# Substitutions in a minibinder against Enterocin A Immunity

The binder covers a largely helical surface of the Bacillus protein Enterocin A Immunity, where exposed tyrosine, phenylalanine and tryptophan rings are bordered by charged side chains and loops. The structures and binding effects described here, however plausible, are computed predictions and have not been measured.

Target sequence: MKKSIIEMILSAISNNIPGKGLSNYLYQQIQQLTSKKDIDAFSAELKERVKNIGTASQFELVNLGTALYAAFSADREFKKGWIVDGYWDVYNKCNEANKAVLTGVSGW

Starting sequence of the 72-residue binder: SLSPEEAEQLRRYRGGGRTMALAIIDNYRDGEISREKYDAHIAQLEKVVRERLSGFSDANVQSIIDMIRALQ

Modelled complex:
Amino acid sequence: MKKSIIEMILSAISNNIPGKGLSNYLYQQIQQLTSKKDIDAFSAELKERVKNIGTASQFELVNLGTALYAAFSADREFKKGWIVDGYWDVYNKCNEANKAVLTGVSGW
Amino acid sequence: SLSPEEAEQLRRYRGGGRTMALAIIDNYRDGEISREKYDAHIAQLEKVVRERLSGFSDANVQSIIDMIRALQ
């Protein structure tokens, strides 16, 4: 594979239109992260994005929230403590329309 | 009675509520979060369930709340 699974996931988070298609895609791709190295690398990237939500656009927030939900749904191997915190931080910073998108696309 | 669309929406929120509740519970049992943070996360989860399903009957919403509490 010319691109890592992690790079594909991060590109989708950054570039996609929020919705059920993005949620399903992220869930499936995150489930394919099976090595500890890849899980730790992706977790570190997500954590960095959560640290920067103070300047994030609404588009970036809803896509990041979708990714955080997909991560804690996919596997208990992720560092869930900060991921759950991060999800709520992102959700609370979303406007009402994007809160509805986050809960609607995740089935949550 | 519920329309097929309403029934599907409740199924989705029940599933999502279960997933979030299990994540919060696992973090607490694994020592990743304090009891205070655990309580806050559960309270936030239940609050969101009530807010996003405000158009459903109290019984339907409470069924999901009861499931969250039973997992604990």

In the starting model, the binder's first helix lies against target Tyr69 and Phe72 and reaches the C-terminal tail, while its second helix crosses target Asp85, Trp88 and Tyr91. Each candidate is compared with the parent, meaning the best design up to that point. Substitutions always refer to the binder and are carried forward only where stated.

## D26Q+N27L

The D26Q+N27L variant, modelled in complex with the target, appears to be a much weaker binder. In the parent's first helix, Asp26 forms a salt bridge with target Arg76, and Asn27 hydrogen-bonds to the backbone of target Lys80 and Gly81. Glutamine lacks the charge and leucine the polar group, so either loss could matter. The variant cannot be placed reliably on the target.

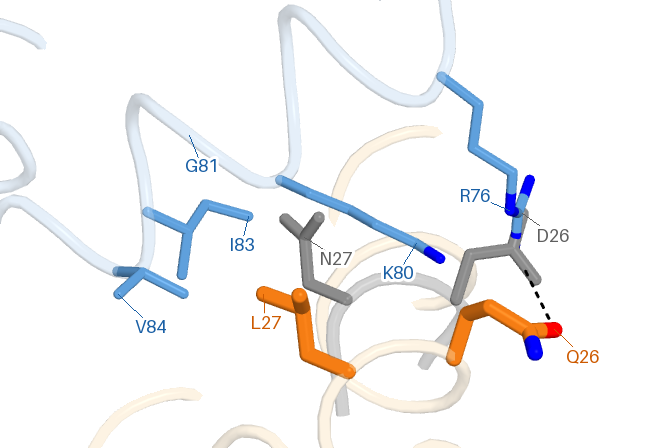
D26Q+N27L near target Arg76, Lys80 and Gly81, with old side chains in gray, new ones in orange and target residues in blue. The close-ups each come from a single predicted structure, whose polar contacts are dashed; a bond that most other predictions lack is treated as absent in the text.

## Q44Y+V49I

If the binder undergoes Q44Y+V49I, its complex with the target is predicted to form far less readily. On the parent's second helix, Gln44 rests against target Trp88 and hydrogen-bonds to target Asn92, while Val49 touches target Trp108. Both replacements are bulkier and might crowd these rings, but no dependable binding geometry emerges to show whether they do.

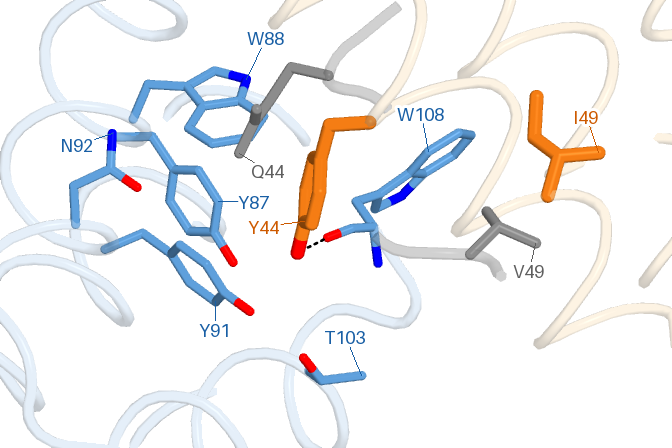
Q44Y+V49I with target Trp88, Asn92 and Trp108.

## R12S+N27Y

For the R12S+N27Y variant, predicted affinity relative to the parent falls, and the binder's position becomes uncertain. Arg12, in the first helix, hydrogen-bonds to the backbone of target Gly104 and lies against target Gly107, although it is also near the like charge of target Lys20. Serine would relieve that repulsion but probably cannot reach as far. Tyrosine, meanwhile, is unlikely to reproduce the backbone hydrogen bonds of Asn27.

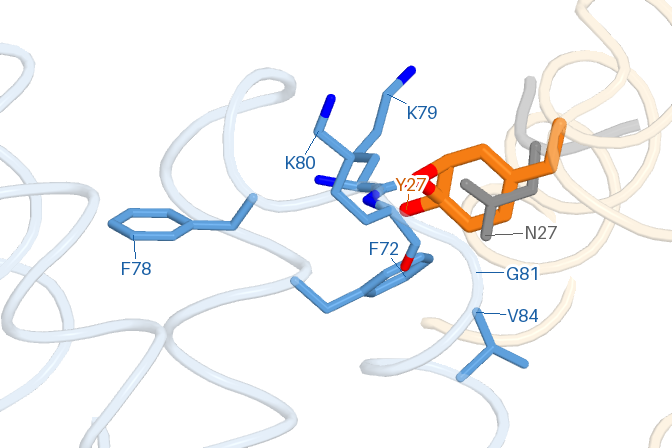
N27Y with target Phe72, Lys80, Gly81 and Val84.

## D26A+K37V+R52K

Following D26A+K37V+R52K, the binder is expected to bind much more weakly, and the model settles on no trustworthy arrangement. Each position forms a salt bridge in the parent: Asp26 with target Arg76 and, from the second helix, Lys37 with target Asp85 and Arg52 with target Glu96. Alanine and valine cannot form such pairs, and lysine keeps the charge of arginine without its broad hydrogen-bonding group. Their separate effects are unresolved.

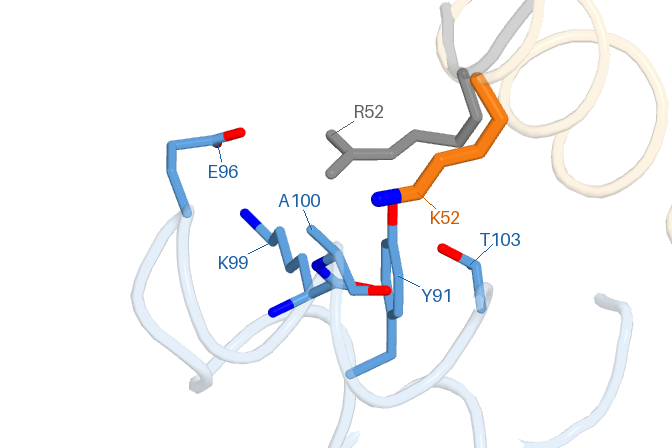
R52K, superposed on the parent's pose, with target Tyr91, Glu96 and Thr103.

## L45M+R52L

Introduced into the binder, L45M+R52L compromises predicted affinity. In the parent's second helix, Leu45 contacts target Trp108, and Arg52 lies along target Thr103 while pairing with target Glu96. Methionine preserves nonpolar character, whereas leucine offers the glutamate no partner. The lost charge is a plausible cause, but the substitutions come together and the variant's contacts are too uncertain to read.

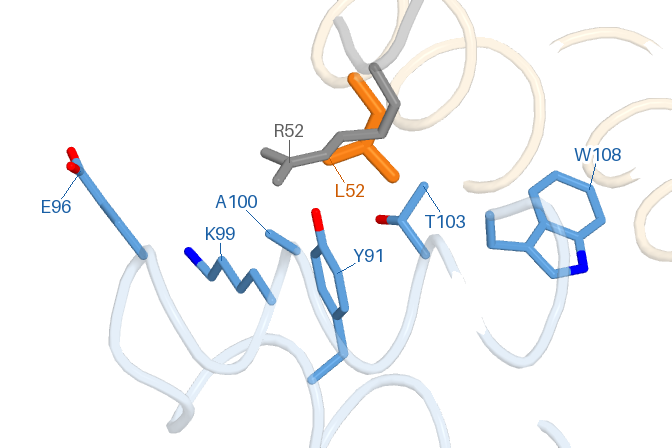
R52L with target Glu96, Lys99 and Thr103.

## E5L+Y13L+L22E

Within the binder, the E5L+Y13L+L22E change increases predicted affinity for the target. All three positions lie in the first helix, but only position 13 contacts the target consistently, before or after. Tyr13 hydrogen-bonds to target Thr103, touches target Trp108 and makes a backbone hydrogen bond with target Gly107. Leu13 instead nestles against target Val105, a suitable aliphatic partner, and binder Met20 gains contact with target Val84.

Positions 5 and 22 could act through the binder's own fold, so the gain cannot be assigned to Leu13. This candidate becomes the parent.

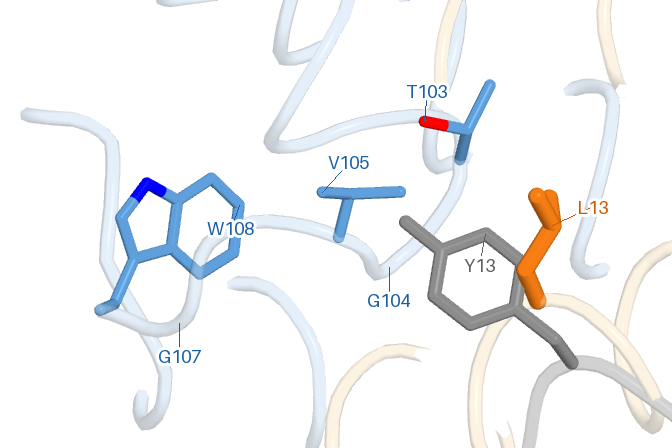
Y13L with target Thr103, Val105, Gly107 and Trp108.

## L13K+V48I

Modelled with the target, the L13K+V48I variant seems a far weaker binder and has no well-defined placement. Lysine brings a charge to the spot where Leu13 meets target Val105. Isoleucine adds bulk where Val48, in the second helix, fits against target Trp88 and Tyr91. Either could disturb a nonpolar contact.

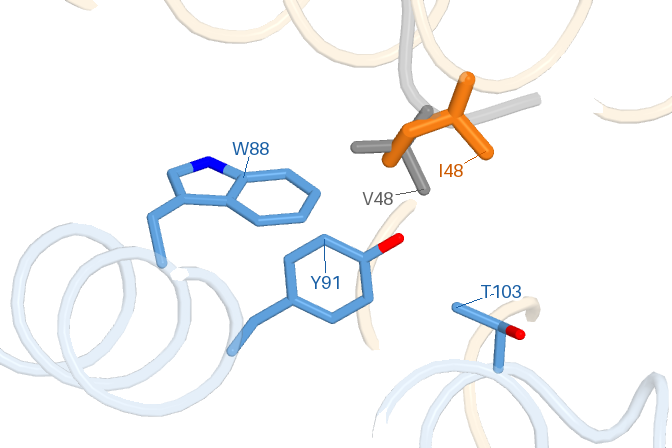
V48I, superposed on the parent's pose, with target Trp88, Tyr91 and Thr103.

## G16F

With G16F, the complex is predicted to form more readily. Gly16, in the first helix, only grazes target Tyr69, whereas Phe16 sits against target Tyr69, Tyr87, Trp88 and Thr103. The ring probably fills space that glycine leaves empty in this aromatic patch, burying nonpolar surface on both proteins. Although binder Met20 loses its contact with target Val84, the balance is favorable and G16F is carried forward.

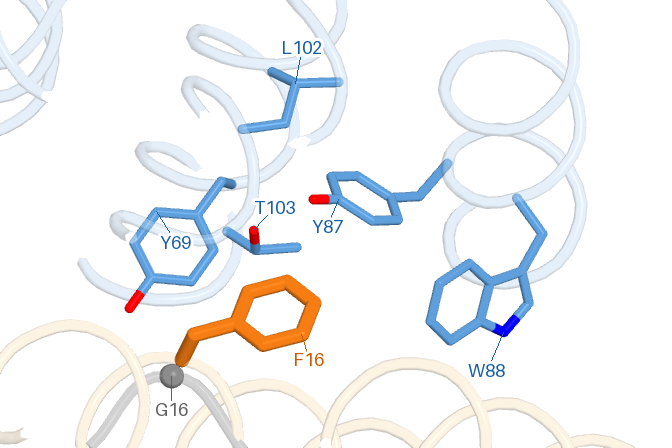
G16F with target Tyr69, Tyr87, Trp88 and Thr103.

## R12L+K37F

For the R12L+K37F variant, computed affinity falls sharply relative to the parent, and no reliable complex is obtained. In the parent, Arg12 lies against target Gly104, and Lys37 both touches target Asp85 and forms a salt bridge with it. Phenylalanine would face that carboxylate with an uncharged ring, a likely penalty, though the leucine may also contribute.

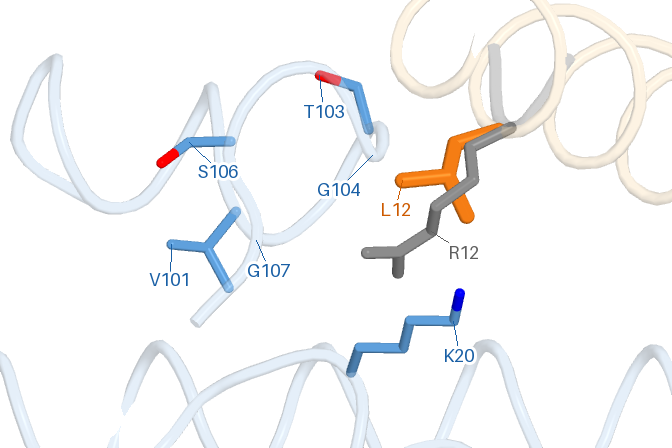
R12L, superposed on the parent's pose, with target Lys20, Gly104 and Gly107.

## E32K+R52M

Following E32K+R52M, predicted binding is much weaker, with the binder's location left in doubt. Glu32, in a binder loop, only brushes target Gly81, while Arg52 pairs with target Glu96 and runs along target Lys99 and Thr103. Methionine can mimic the aliphatic stem of arginine but not its charge. The charge reversal at position 32, near a lysine-bearing target loop, could be unfavorable as well.

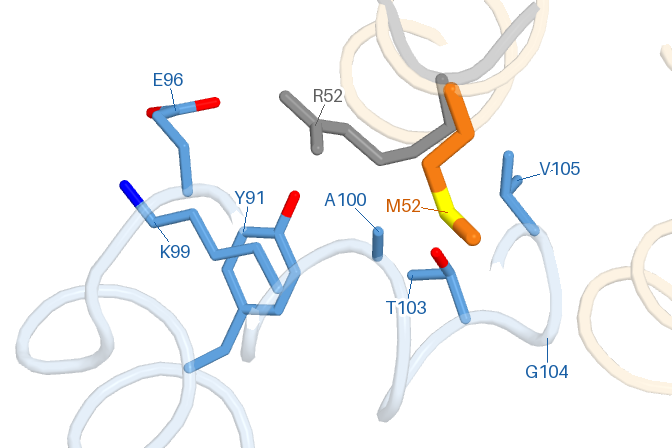
R52M, superposed on the parent's pose, with target Glu96, Lys99 and Thr103.

## F16A

Introducing F16A lowers the modelled affinity. Ala16 still touches target Tyr69 and Thr103 but no longer reaches target Tyr87 and Trp88. Since both glycine and alanine fare worse than phenylalanine here, the benefit probably comes from the ring's reach into the aromatic patch, beyond any gain from removing a flexible glycine from the helix.

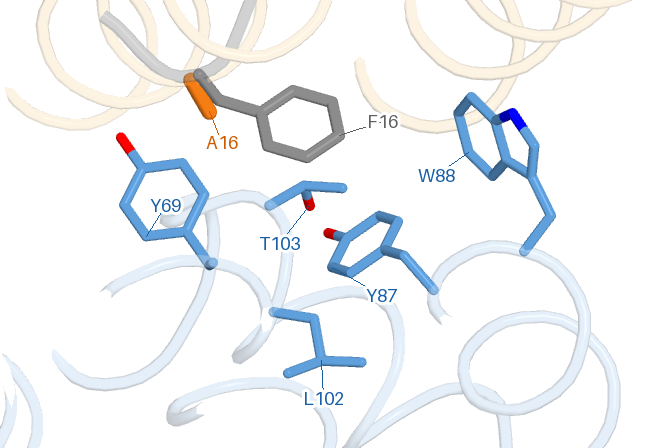
F16A with target Tyr69, Tyr87, Trp88 and Thr103.

## K37Y

The K37Y change greatly decreases the binder's predicted affinity, and the variant finds no convincing position on the target. Tyrosine can donate a hydrogen bond, but it cannot replace the salt bridge between Lys37 and target Asp85. This isolated substitution suggests that the charge, or the slender shape of lysine, matters here. It agrees with the candidates carrying valine or phenylalanine at this position.

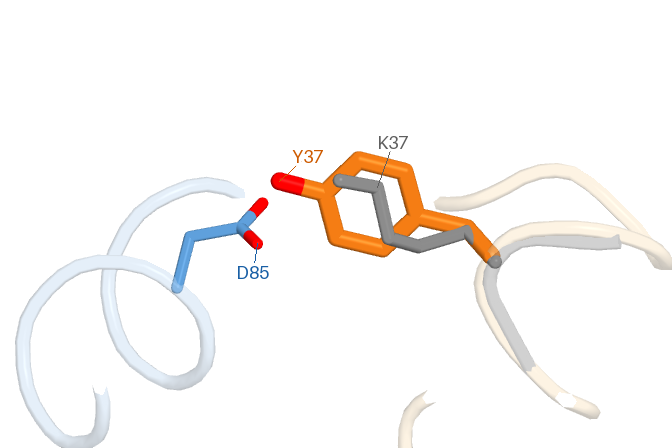
K37Y, superposed on the parent's pose, with target Asp85.

## I24V

The I24V variant, modelled with the target, seems essentially no different as a binder. Both isoleucine and valine at this first-helix position make only glancing contact with target Val84, which may be why the shorter side chain costs so little. Binder Asn27 gains contact with target Lys80 without evident benefit, and the parent is retained.

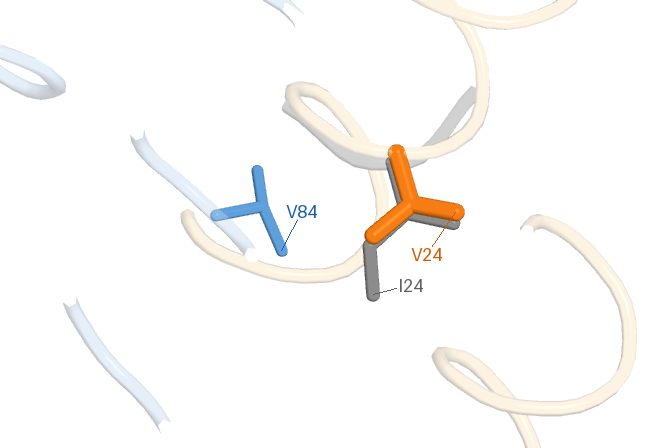
I24V with target Val84.

## Q9G

If the binder undergoes Q9G, the complex is expected to form far less readily. Gln9, early in the first helix, lies against target Val105 and hydrogen-bonds to its backbone. Glycine has no side chain for either role and may also loosen the helix. The variant's placement is too uncertain to distinguish these explanations.

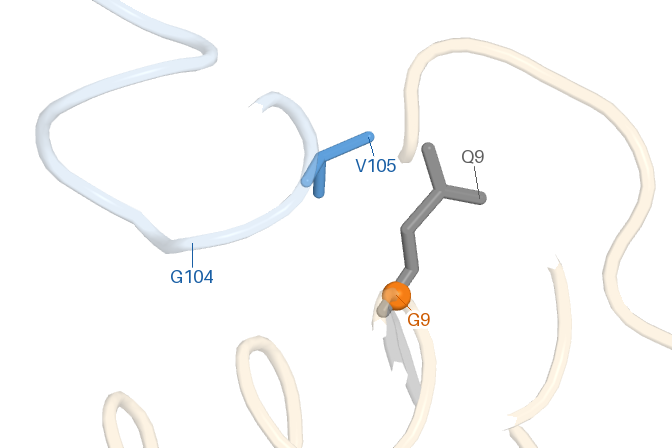
Q9G, superposed on the parent's pose, with target Gly104 and Val105.

## Q9S

For the Q9S variant, predicted affinity stays about level with that of the parent. Ser9 keeps the hydrogen bond to the backbone of target Val105 but gives up the close packing, while binder Arg12 gains contact with target Gly107. Set beside the glycine result, this suggests that hydrogen bonding matters more than side-chain length. The parent keeps Gln9.

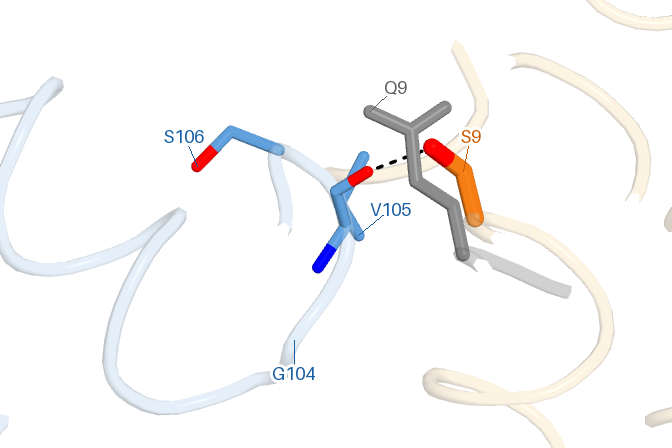
Q9S with target Gly104, Val105 and Ser106.

## Q44L

Following Q44L, the binder is predicted to bind much more weakly. Gln44 rests on target Trp88 in the parent, but Leu44 has no consistent partner. The binder shifts position, and its Lys37 and His41 lose their packing against target Asp85. Leucine might seem well suited to a tryptophan neighbor, and the contacts do not explain why the binder moves.

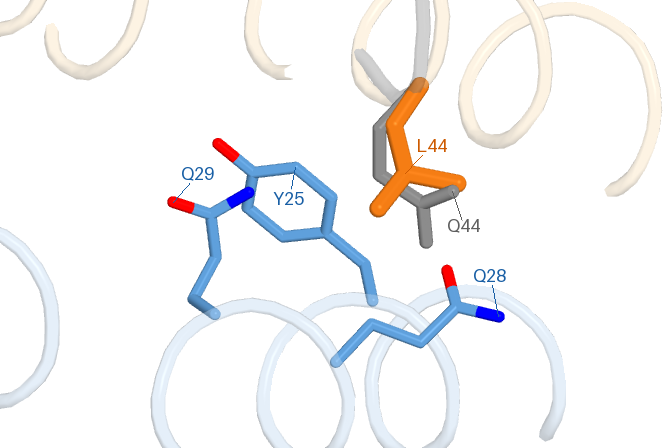
Q44L, with the parent superposed on the variant's pose, near target Tyr25, Gln28 and Gln29.

## D30Y

Introduced into the binder, D30Y leaves computed affinity roughly conserved. Asp30, in the first helix, has no persistent contact with the target, whereas Tyr30 lies against target Arg76. Aromatic rings can associate favorably with arginine, but this contact may be too peripheral to add much. The substitution is not carried forward.

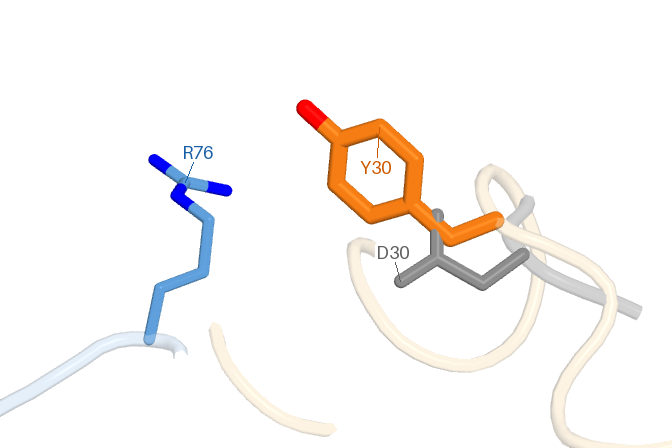
D30Y with target Arg76.

## G15R+T19A

The G15R+T19A change increases the binder's predicted affinity for the target. In the first helix, Arg15 only skims target Tyr69, as Gly15 does. Thr19 touches and hydrogen-bonds to that tyrosine, while Ala19 makes just light contact with target Tyr69, Phe72 and Ser73. Binder Met20 regains contact with target Val84.

The new side chains' contacts do not account for the gain. Both residues favor helix formation more than those they replace, and the smaller alanine may let the helix settle closer, but neither is tested alone. This candidate becomes the parent.

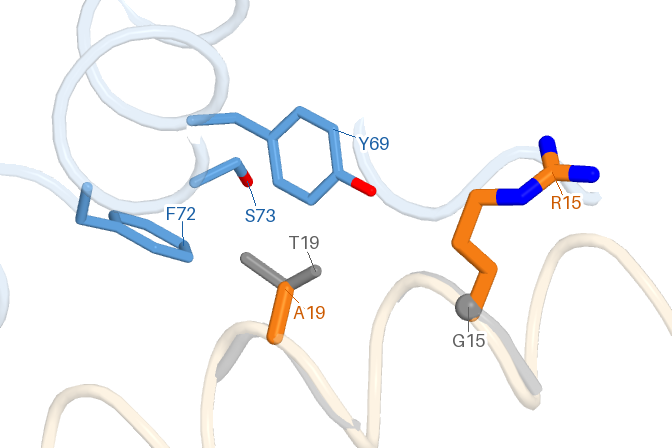
G15R+T19A with target Tyr69, Phe72 and Ser73.

## V48W+R52W

In the modelled complex, the V48W+R52W variant appears a much weaker binder and lacks a dependable orientation. The parent's Val48 fits against target Trp88 and Tyr91. Its Arg52 hydrogen-bonds to target Tyr91, engages both the backbone and carboxylate of target Glu96, and lies along target Lys99, Thr103 and Val105. Tryptophans here probably crowd the surface and dismantle this polar network.

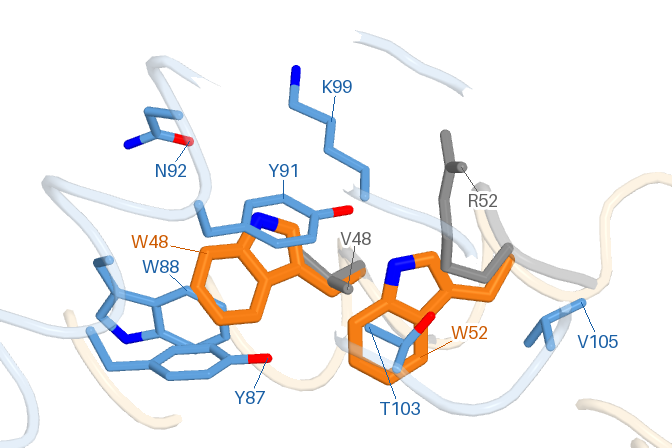
V48W+R52W, superposed on the parent's pose, with target Trp88, Tyr91, Lys99 and Thr103.

## Final design

The best design overall carries E5L+Y13L+G15R+G16F+T19A+L22E, all in the first helix. It is predicted to bind far better than the starting design, and its interface is modelled with confidence.

Final sequence: SLSPLEAEQLRRLRRFGRAMAEAIIDNYRDGEISREKYDAHIAQLEKVVRERLSGFSDANVQSIIDMIRALQ

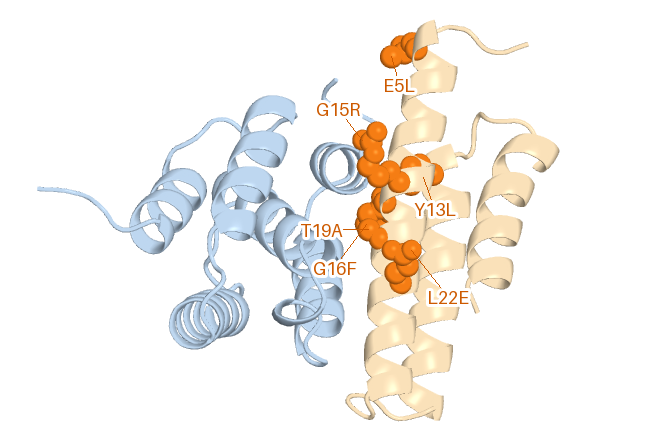
The whole final complex, with the target in pale blue, the binder in pale orange and side chains that differ from the start as orange spheres.

## What the predictions favor

At the center, the predictions favor large nonpolar side chains against the target's aromatic patch. Binder Phe16 meets target Tyr69, Tyr87 and Thr103, and its value is supported by single substitutions. Binder Met20 covers target Phe72, Val84, Tyr87 and Trp88, while Leu45 and Val48 meet target Trp88 from the second helix.

Around this core, they favor complementary charges: binder Lys37 for target Asp85 and binder Arg52 for target Glu96. Binder Asp26 also forms a salt bridge, with target Lys79 in the final model. Positions 26 and 52 are changed only in combinations, so the evidence is firmest for Lys37. Near target Val105, the models favor a hydrogen-bonding glutamine or serine at binder position 9 and accommodate leucine at 13. The helix-forming pair Arg15 and Ala19 is also favored.

The changes to avoid, by these predictions, are shrinking Phe16, placing glycine at 9, removing the charged anchors, and replacing Gln44 with leucine. Bulkier residues at 48 are suspect too, although never tested alone. The binder's rim appears more tolerant, with valine at 24 or tyrosine at 30 making little predicted difference.